Student: An arginine juts from a helix of the target toward the binder, with two more arginines nearby. The target is a DUF2849 domain-containing protein from Hyphomicrobiales, and the binder is a 67-residue miniprotein.

Target sequence: MKVLTANRLKDGEVVYYNHAEGWTPTFAGASIARDTETVETLQKTGAAAAARNEVVDVNLIDVMHDGDDIKPLRLREIIRASGPTTHPQFAR

Starting binder: SKKEIYIKEYEKVVKIAKKNGETKTAIHWVFNIEVSLKEFIKTGEEEDEKSLKKLIKAFKELFELNQ

This is the structural model for those sequences.
């Protein structure tokens, strides 16, 4: 299972693609691709958005069931989904 | 080493963000570059380096060219 993610260029926010809503900052709102055709559609969508300078660092990430929820497989993607409001920023 | 080079690049990103008043936009960029840097330091993978490079480049273009 795949989800399309990127960083929105204008504000640096982590975004996830939804087929109905477009780019959304909420991981829970992401459309999940389960077959080859849908994955290819997300790849084309991401490449087009990057070419328009709307987003950068476009990735299809692996996700899995965690009970009733969906979670990213990689820790970096779990952290990106949580956003900076979950980290103490003032040590910098 | 490559890891040390990117650590120094991150330090420059932090300094630029502070000069720009640490806006919500700057905070999001610093956060994402930090996450990407930590992943590249951990893995050493080319894909993680490419992601880090893209984020640093985008940050510099936004904050240096718009000054």
């Amino acid at each position: 299972m795949k989800v399309l993610t990127a960083n929105r260029l204008k504000d640096g926010e982590v975004v996830y693609y939804n087929h109905a809503e477009g780019w959304t900052p909420t991981f829970a709102g992401a459309s999940i691709a389960r077959d080859t055709e849908t994955v290819e559609t997300l790849q084309k969508t991401g490449a087009a958005a990057a070419a328009r300078n709307e987003v950068v660092d476009v990735n299809l990430i692996d996700v899995m069931h965690d009970g009733d929820d969906i979670k990213p497989l990689r820790l970096r993607e779990i952290i990106r989904a949580s956003g900076p409001t979950t980290h103490p920023q003032f040590a910098r | 080493s490559k890891k040390e080079i990117y650590i120094k690049e991150y330090e420059k990103v932090v300094k630029i963000a502070k000069k720009n008043g640490e806006t919500k936009t700057a905070i999001h960029w610093v956060f994402n570059i930090e996450v990407s840097l930590k992943e590249f330091i951990k893995t050493g993978e080319e894909e993680d380096e490419k992601s880090l490079k893209k984020l640093i480049k985008a940050f510099k273009e936004l904050f240096e060219l718009n000054q």

How do they fit together?

Tutor: All the structures and binding effects here come from computation, with no measurement behind them. That arginine is the target's Arg76, and its neighbors are Arg74 and Arg80. The binder's second helix runs from this basic patch past the target's Ile79 and Pro84 to the loop spanning Leu9 to Gly12. Its third helix lies along the target's Val56 and Asp57.

Student: Take the binder substitution Y10H. Tyr10, in the first helix, only grazes the target's Arg92.

Tutor: Computed binding is essentially unchanged. His10 finds no lasting contact, though the binder's Asp48 gains a salt bridge to the target's Arg76. This position probably lies too far out to matter much, and the starting design remains the running best.

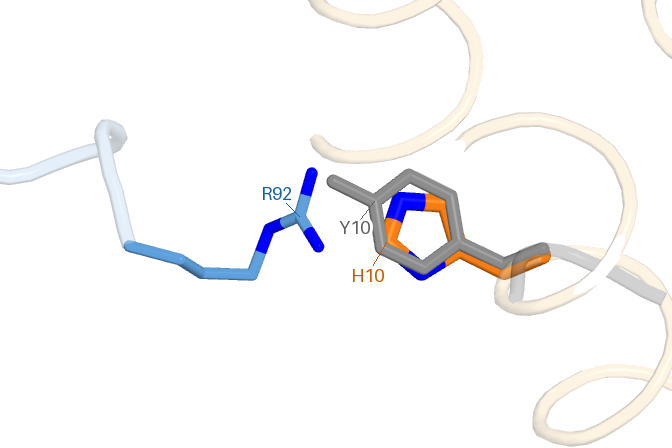
Y10H near the target's Arg92, with the old side chain in gray, the new one in orange and target residues in blue. The close-ups each come from a single predicted structure, whose polar contacts are dashed; the description keeps to bonds found in a majority of the models.

Student: What about E47R? Glu47, in the third helix, has no consistent contact with the target.

Tutor: Computed binding goes up, and this mutant becomes the running best. Arg47 lies against the target's Arg74, while the binder's Lys54 now reaches the target's Asp57. Two positive charges side by side look unpromising, but arginines can stack their flat ends, and the binder's Glu39 and Asp48 may buffer the charge. The added packing perhaps outweighs the repulsion.

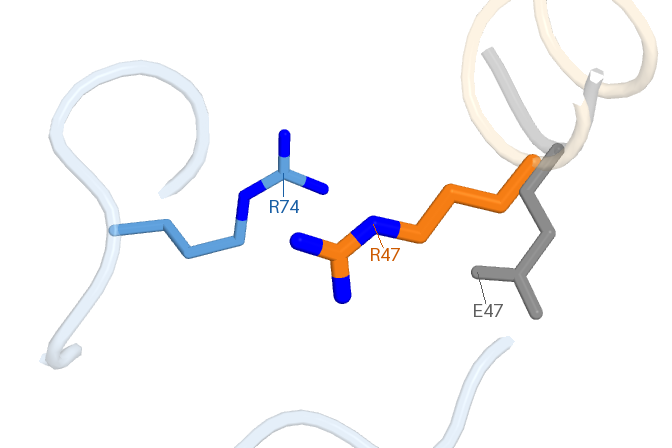
E47R beside the target's Arg74.

Student: In the second helix, Glu39 rests against the target's Arg74 and Arg76, with a salt bridge to Arg74. What does E39D do?

Tutor: The prediction hardly moves, so Glu39 stays. Asp39 forms salt bridges with both arginines, and the binder's Asp48 also pairs with Arg76, but the packing against Arg74 goes. Either acid seems to suit this patch, and extra salt bridges on an exposed surface may be worth little.

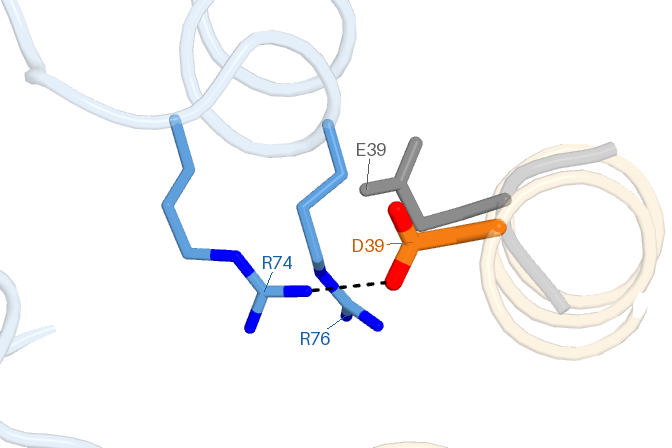
E39D with the target's Arg74 and Arg76.

Student: Ser51, in the third helix, hydrogen-bonds to the target's Asp57. How does S51D fare?

Tutor: It brings a large predicted loss and is dropped. The mutant cannot be placed on the target with confidence, so there are no new contacts to trust. The likely trouble is that a hydroxyl able to donate a hydrogen bond to Asp57 becomes a carboxylate that repels it.

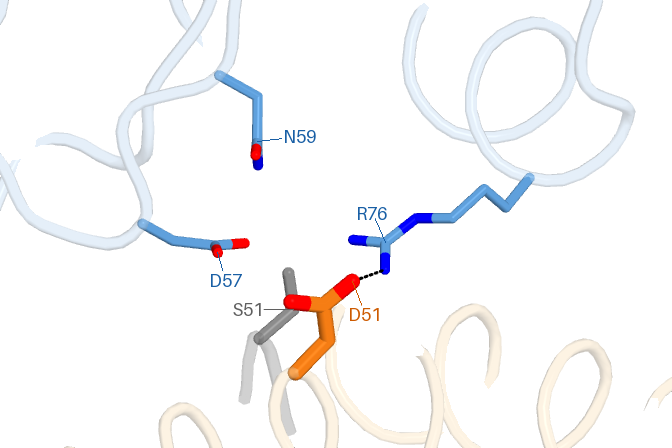
S51D with the target's Asp57, Asn59 and Arg76.

Student: And S36W? Ser36, in the second helix, just brushes the target's Arg76.

Tutor: That is a predicted gain, and Trp36 joins the running best. The indole lies against Arg76, and the binder's Glu39 gains a salt bridge to the same arginine. Some packing is lost, between the binder's Val35 and Arg76 and around the target's Arg74. Aromatic rings pair well with arginine, and fuller contact than serine can offer probably explains the gain.

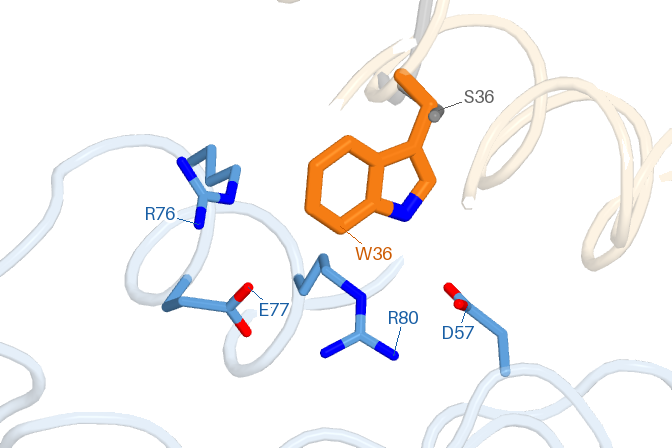
S36W with the target's Asp57, Arg76, Glu77 and Arg80.

Student: Glu34 is on the same helix but holds no stable contact with the target. What happens with E34K?

Tutor: Computed binding goes down sharply, so Glu34 is retained. Yet Lys34 hydrogen-bonds to the backbone of the target's Gln89 and touches Phe90. These contacts don't explain the loss.

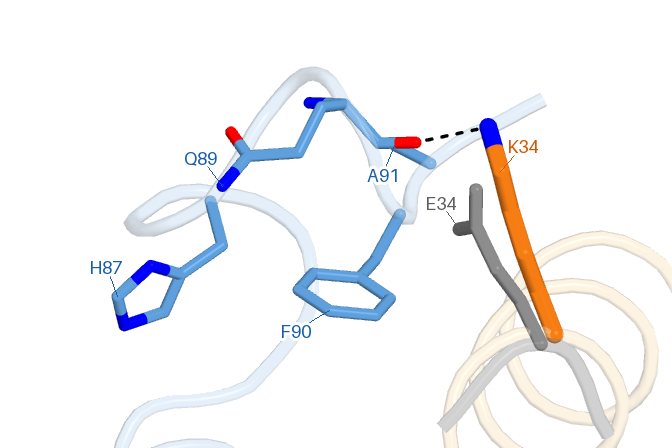
E34K near the target's His87, Gln89, Phe90 and Ala91.

Student: Consider E22D+H28Y. Glu22 sits in a binder loop, clear of the target. His28, in the second helix, rests on the target's Gly12, Glu13 and Pro84.

Tutor: The pair gives a large predicted loss, and neither is kept. Asp22 stays out of contact. Tyr28 keeps the histidine's partners and adds the target's Phe90, while the binder's Lys24 and Ile27 reach Phe90 and His87, respectively. Tyrosine might be too bulky here, or aspartate might disturb the loop, but the two substitutions can't be separated.

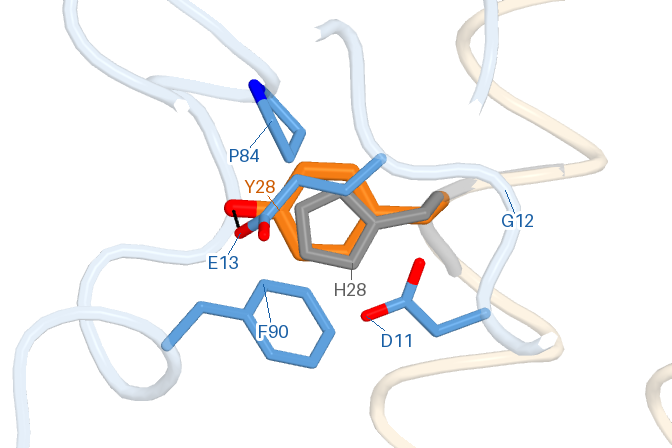
H28Y with the target's Asp11, Gly12, Glu13, Pro84 and Phe90.

Student: Next door, Trp29 covers the target's Leu9, Asp11, Gly12 and Val56. What is the effect of W29M?

Tutor: Computed binding goes down steeply, and Trp29 stays. No reliable arrangement of the complex emerges. Methionine is hydrophobic too, but a thin, flexible chain probably cannot replace a broad, rigid ring spanning the loop and Val56.

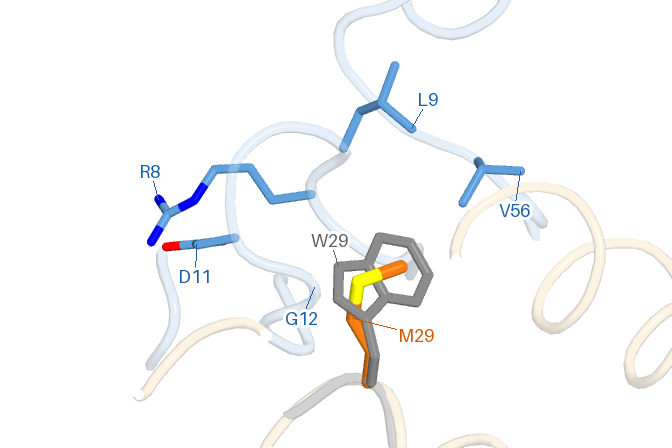
W29M, laid onto the earlier design's pose, with the target's Arg8, Leu9, Asp11, Gly12 and Val56.

Student: How about H28N+W36T? His28 still lies on the target's Gly12, Glu13 and Pro84, and Trp36 on Arg76.

Tutor: Together they give a predicted gain and make the new running best. Asn28 hydrogen-bonds to the target's Glu13 and the backbone of Asp11, while still touching Gly12. Thr36 both packs against Arg76 and hydrogen-bonds to it. The binder's Asn32 gains a hydrogen bond to the target's Arg80 and Val35 returns to Arg76, although Glu39 loses its salt bridge there. Smaller polar side chains may fit more precisely, but neither substitution can be credited alone.

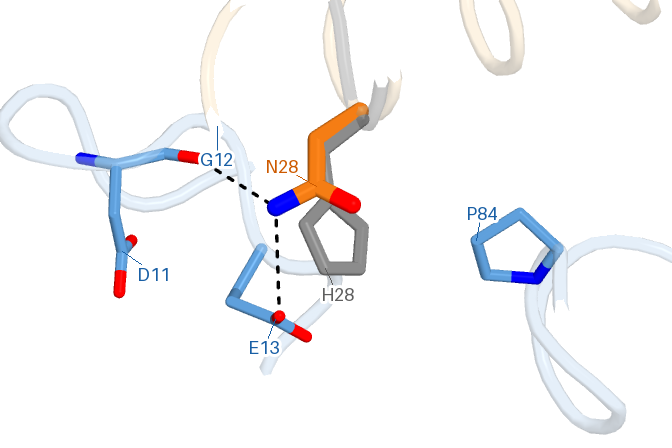
H28N with the target's Asp11, Gly12, Glu13 and Pro84.

Student: In this design the binder's Glu34 touches the target's Phe90. What does E34K do now?

Tutor: Computed binding stays about level, and the running best keeps Glu34. Lys34 makes no persistent contact. The same substitution carried a large predicted loss earlier, so its effect apparently depends on the surrounding design. Lysine helps in neither setting.

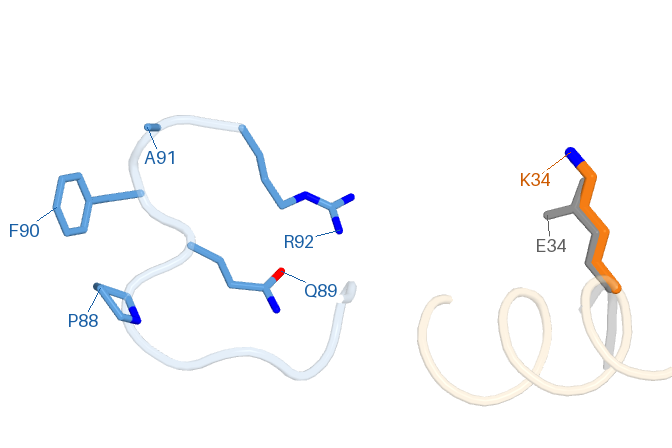
E34K near the target's Pro88, Gln89, Phe90, Ala91 and Arg92.

Student: R47Y+L62M changes both ends of the third helix. Arg47 lies against the target's Arg74, and Leu62 now only skims Leu9.

Tutor: The result is a predicted loss, so both are discarded. Tyr47 touches the target's Asn59, Arg74 and Arg76 and hydrogen-bonds to Glu77, while Met62 reaches Leu9 and Lys10. In the second helix, however, Trp29 loses the target's Asn7, and Phe31 and Asn32 both lose Arg80. New contacts at the edges may come at the expense of the center, though which substitution is responsible is unclear.

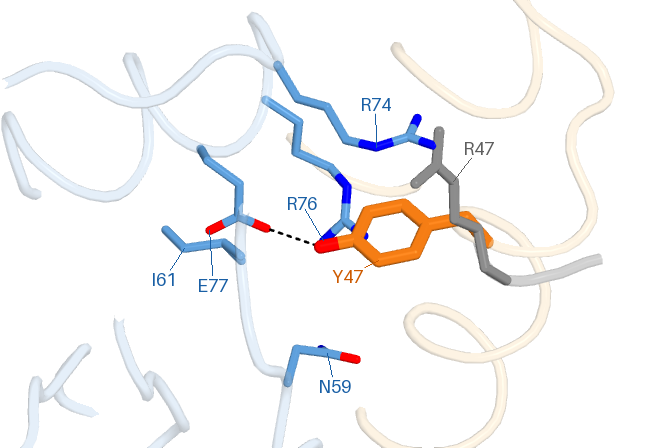
R47Y with the target's Asn59, Ile61, Arg74, Arg76 and Glu77.

Student: What of T25H+F31W+R47H? Thr25 and Phe31 are in the second helix, the first touching the target's Asp11 and the second nestled among Ile79, Arg80, Gly83 and Pro84. Arg47 is still against Arg74.

Tutor: Computed binding goes down a long way, and the running best stands. His25 keeps Asp11 and hydrogen-bonds to the backbone of the target's Lys10. Trp31 trades Pro84 for His87, and His47 scarcely reaches Arg74. The binder's Asn32 also loses its hydrogen bond to Arg80. An oversized ring at 31 and a shorter reach at 47 are both plausible causes.

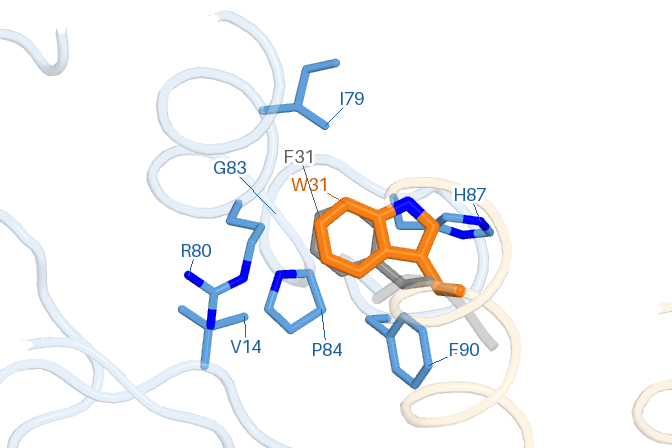
F31W with the target's Val14, Ile79, Arg80, Gly83, Pro84, His87 and Phe90.

Student: Take E22M+I27R+L62Q. Neither Glu22 in the loop nor Ile27 in the second helix holds on to the target in this design, and Leu62 has only its light touch on Leu9.

Tutor: Computed binding goes up, and all three enter the running best. Met22 remains away from the target, Arg27 grazes the target's Phe90, and Gln62 hydrogen-bonds to the backbone of Leu9. That bond is the most visible candidate, since an amide can engage a backbone as leucine cannot. Still, the binder also becomes more positive, and the gain belongs to the set.

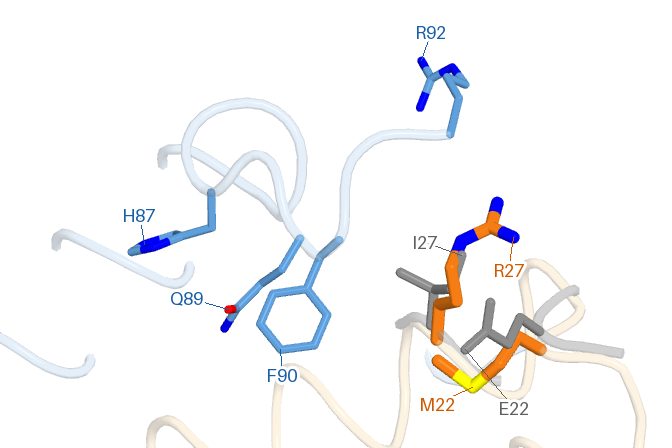
I27R and E22M, with the target's His87, Gln89, Phe90 and Arg92.

Student: Leu55, in the third helix, sits against the target's Asn7 and Asp57. How does L55K do?

Tutor: There is a large predicted loss, and Leu55 stays. Lys55 forms a salt bridge with Asp57, but its charge also lands near the target's Arg76 and Arg80. The binder's Thr36 loses its hold on Arg76, and Val35 loses Ile79. Unlike Arg47 at the rim, this charge replaces central hydrophobic packing, which probably costs more than the salt bridge returns.

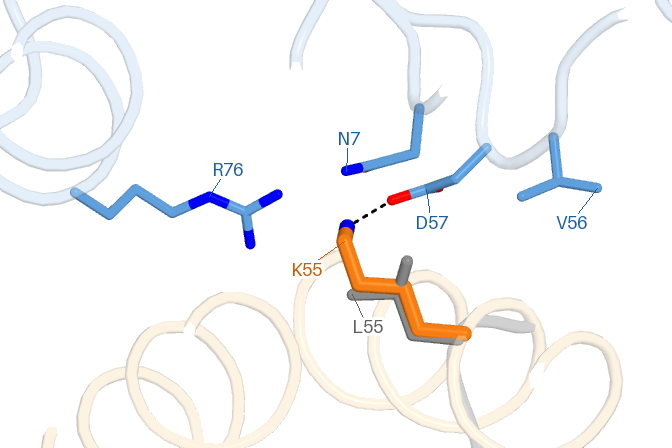
L55K with the target's Asn7, Val56, Asp57 and Arg76.

Student: And F31W+K42L+A58Q? Phe31 now contacts the target's Ile79, Arg80, Gly83, Pro84 and His87. Lys42, further along the second helix, brushes Leu75, and Ala58 in the third rests on Val56.

Tutor: Computed binding goes down, so none is adopted. Trp31 loses His87, Leu42 makes no regular contact, and Gln58 keeps Val56 while adding the target's Leu9. Both mutants carrying Trp31 show predicted losses, which casts suspicion on it, but each contains other substitutions.

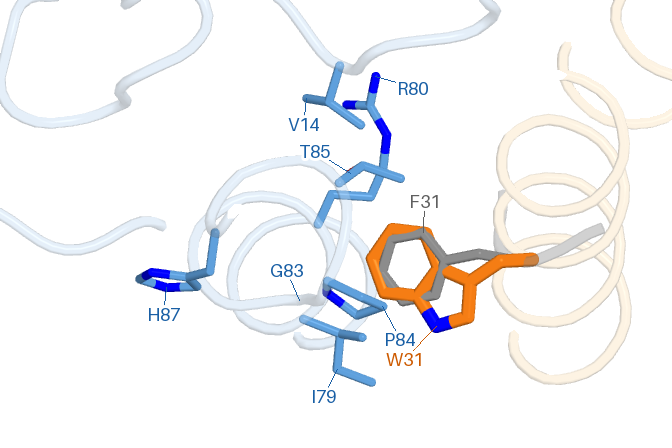
F31W with the target's Val14, Ile79, Arg80, Gly83, Pro84, Thr85 and His87.

Student: What about F31Y alone, with Phe31 starting from those same contacts?

Tutor: It gives a predicted loss, and Phe31 is kept. Tyr31 hydrogen-bonds to the backbone of the target's Ile79 and reaches Phe90, but loses Arg80 and His87. Accommodating the hydroxyl probably shifts the ring. Along with the tryptophan mutants, this suggests a pocket sized for phenylalanine.

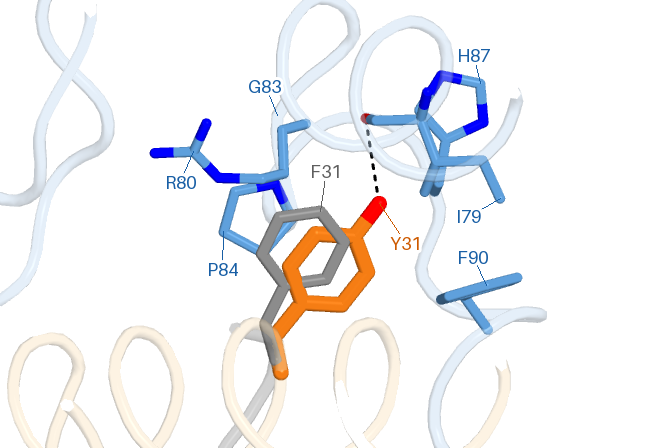
F31Y with the target's Ile79, Arg80, Gly83, Pro84, His87 and Phe90.

Student: Which design is best overall?

Tutor: The one carrying E22M+I27R+H28N+S36T+E47R+L62Q relative to the start. It shows a large predicted gain over the starting binder, and its interface is modelled with confidence.

Final binder: SKKEIYIKEYEKVVKIAKKNGMTKTARNWVFNIEVTLKEFIKTGEERDEKSLKKLIKAFKEQFELNQ

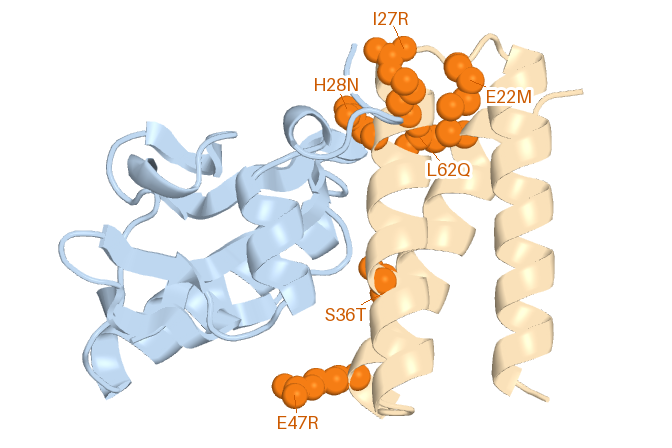
The whole final complex, with the target in pale blue, the binder in pale orange and side chains that differ from the start as orange spheres.

Student: So what does this target want from a binder?

Tutor: The predictions favor a hydrophobic core on the binder: Trp29 spread over the target's Leu9, Gly12 and Val56, Phe31 between Ile79 and Pro84, and Leu55 against Asn7 and Asp57.

Around that core they favor neutral hydrogen-bonding side chains. The clearest case is the binder's Ser51 facing the target's Asp57. Asn32 meets Asn7 and Arg80 but is never varied, while Asn28 at Asp11 and Glu13 and Gln62 at Leu9 are supported only in combinations. Position 36 does well with a side chain that engages Arg76, whether tryptophan or, alongside Asn28, threonine. The target's Arg74 accepts either acid at 39, with Asp48 nearby and Arg47 packed alongside.

The predictions argue against an acid at 51, lysine at 55 or 34, replacing the ring at 29 with a flexible chain, and enlarging the ring at 31. They also give little reason to chase new contacts at the edges if the central ones loosen in exchange.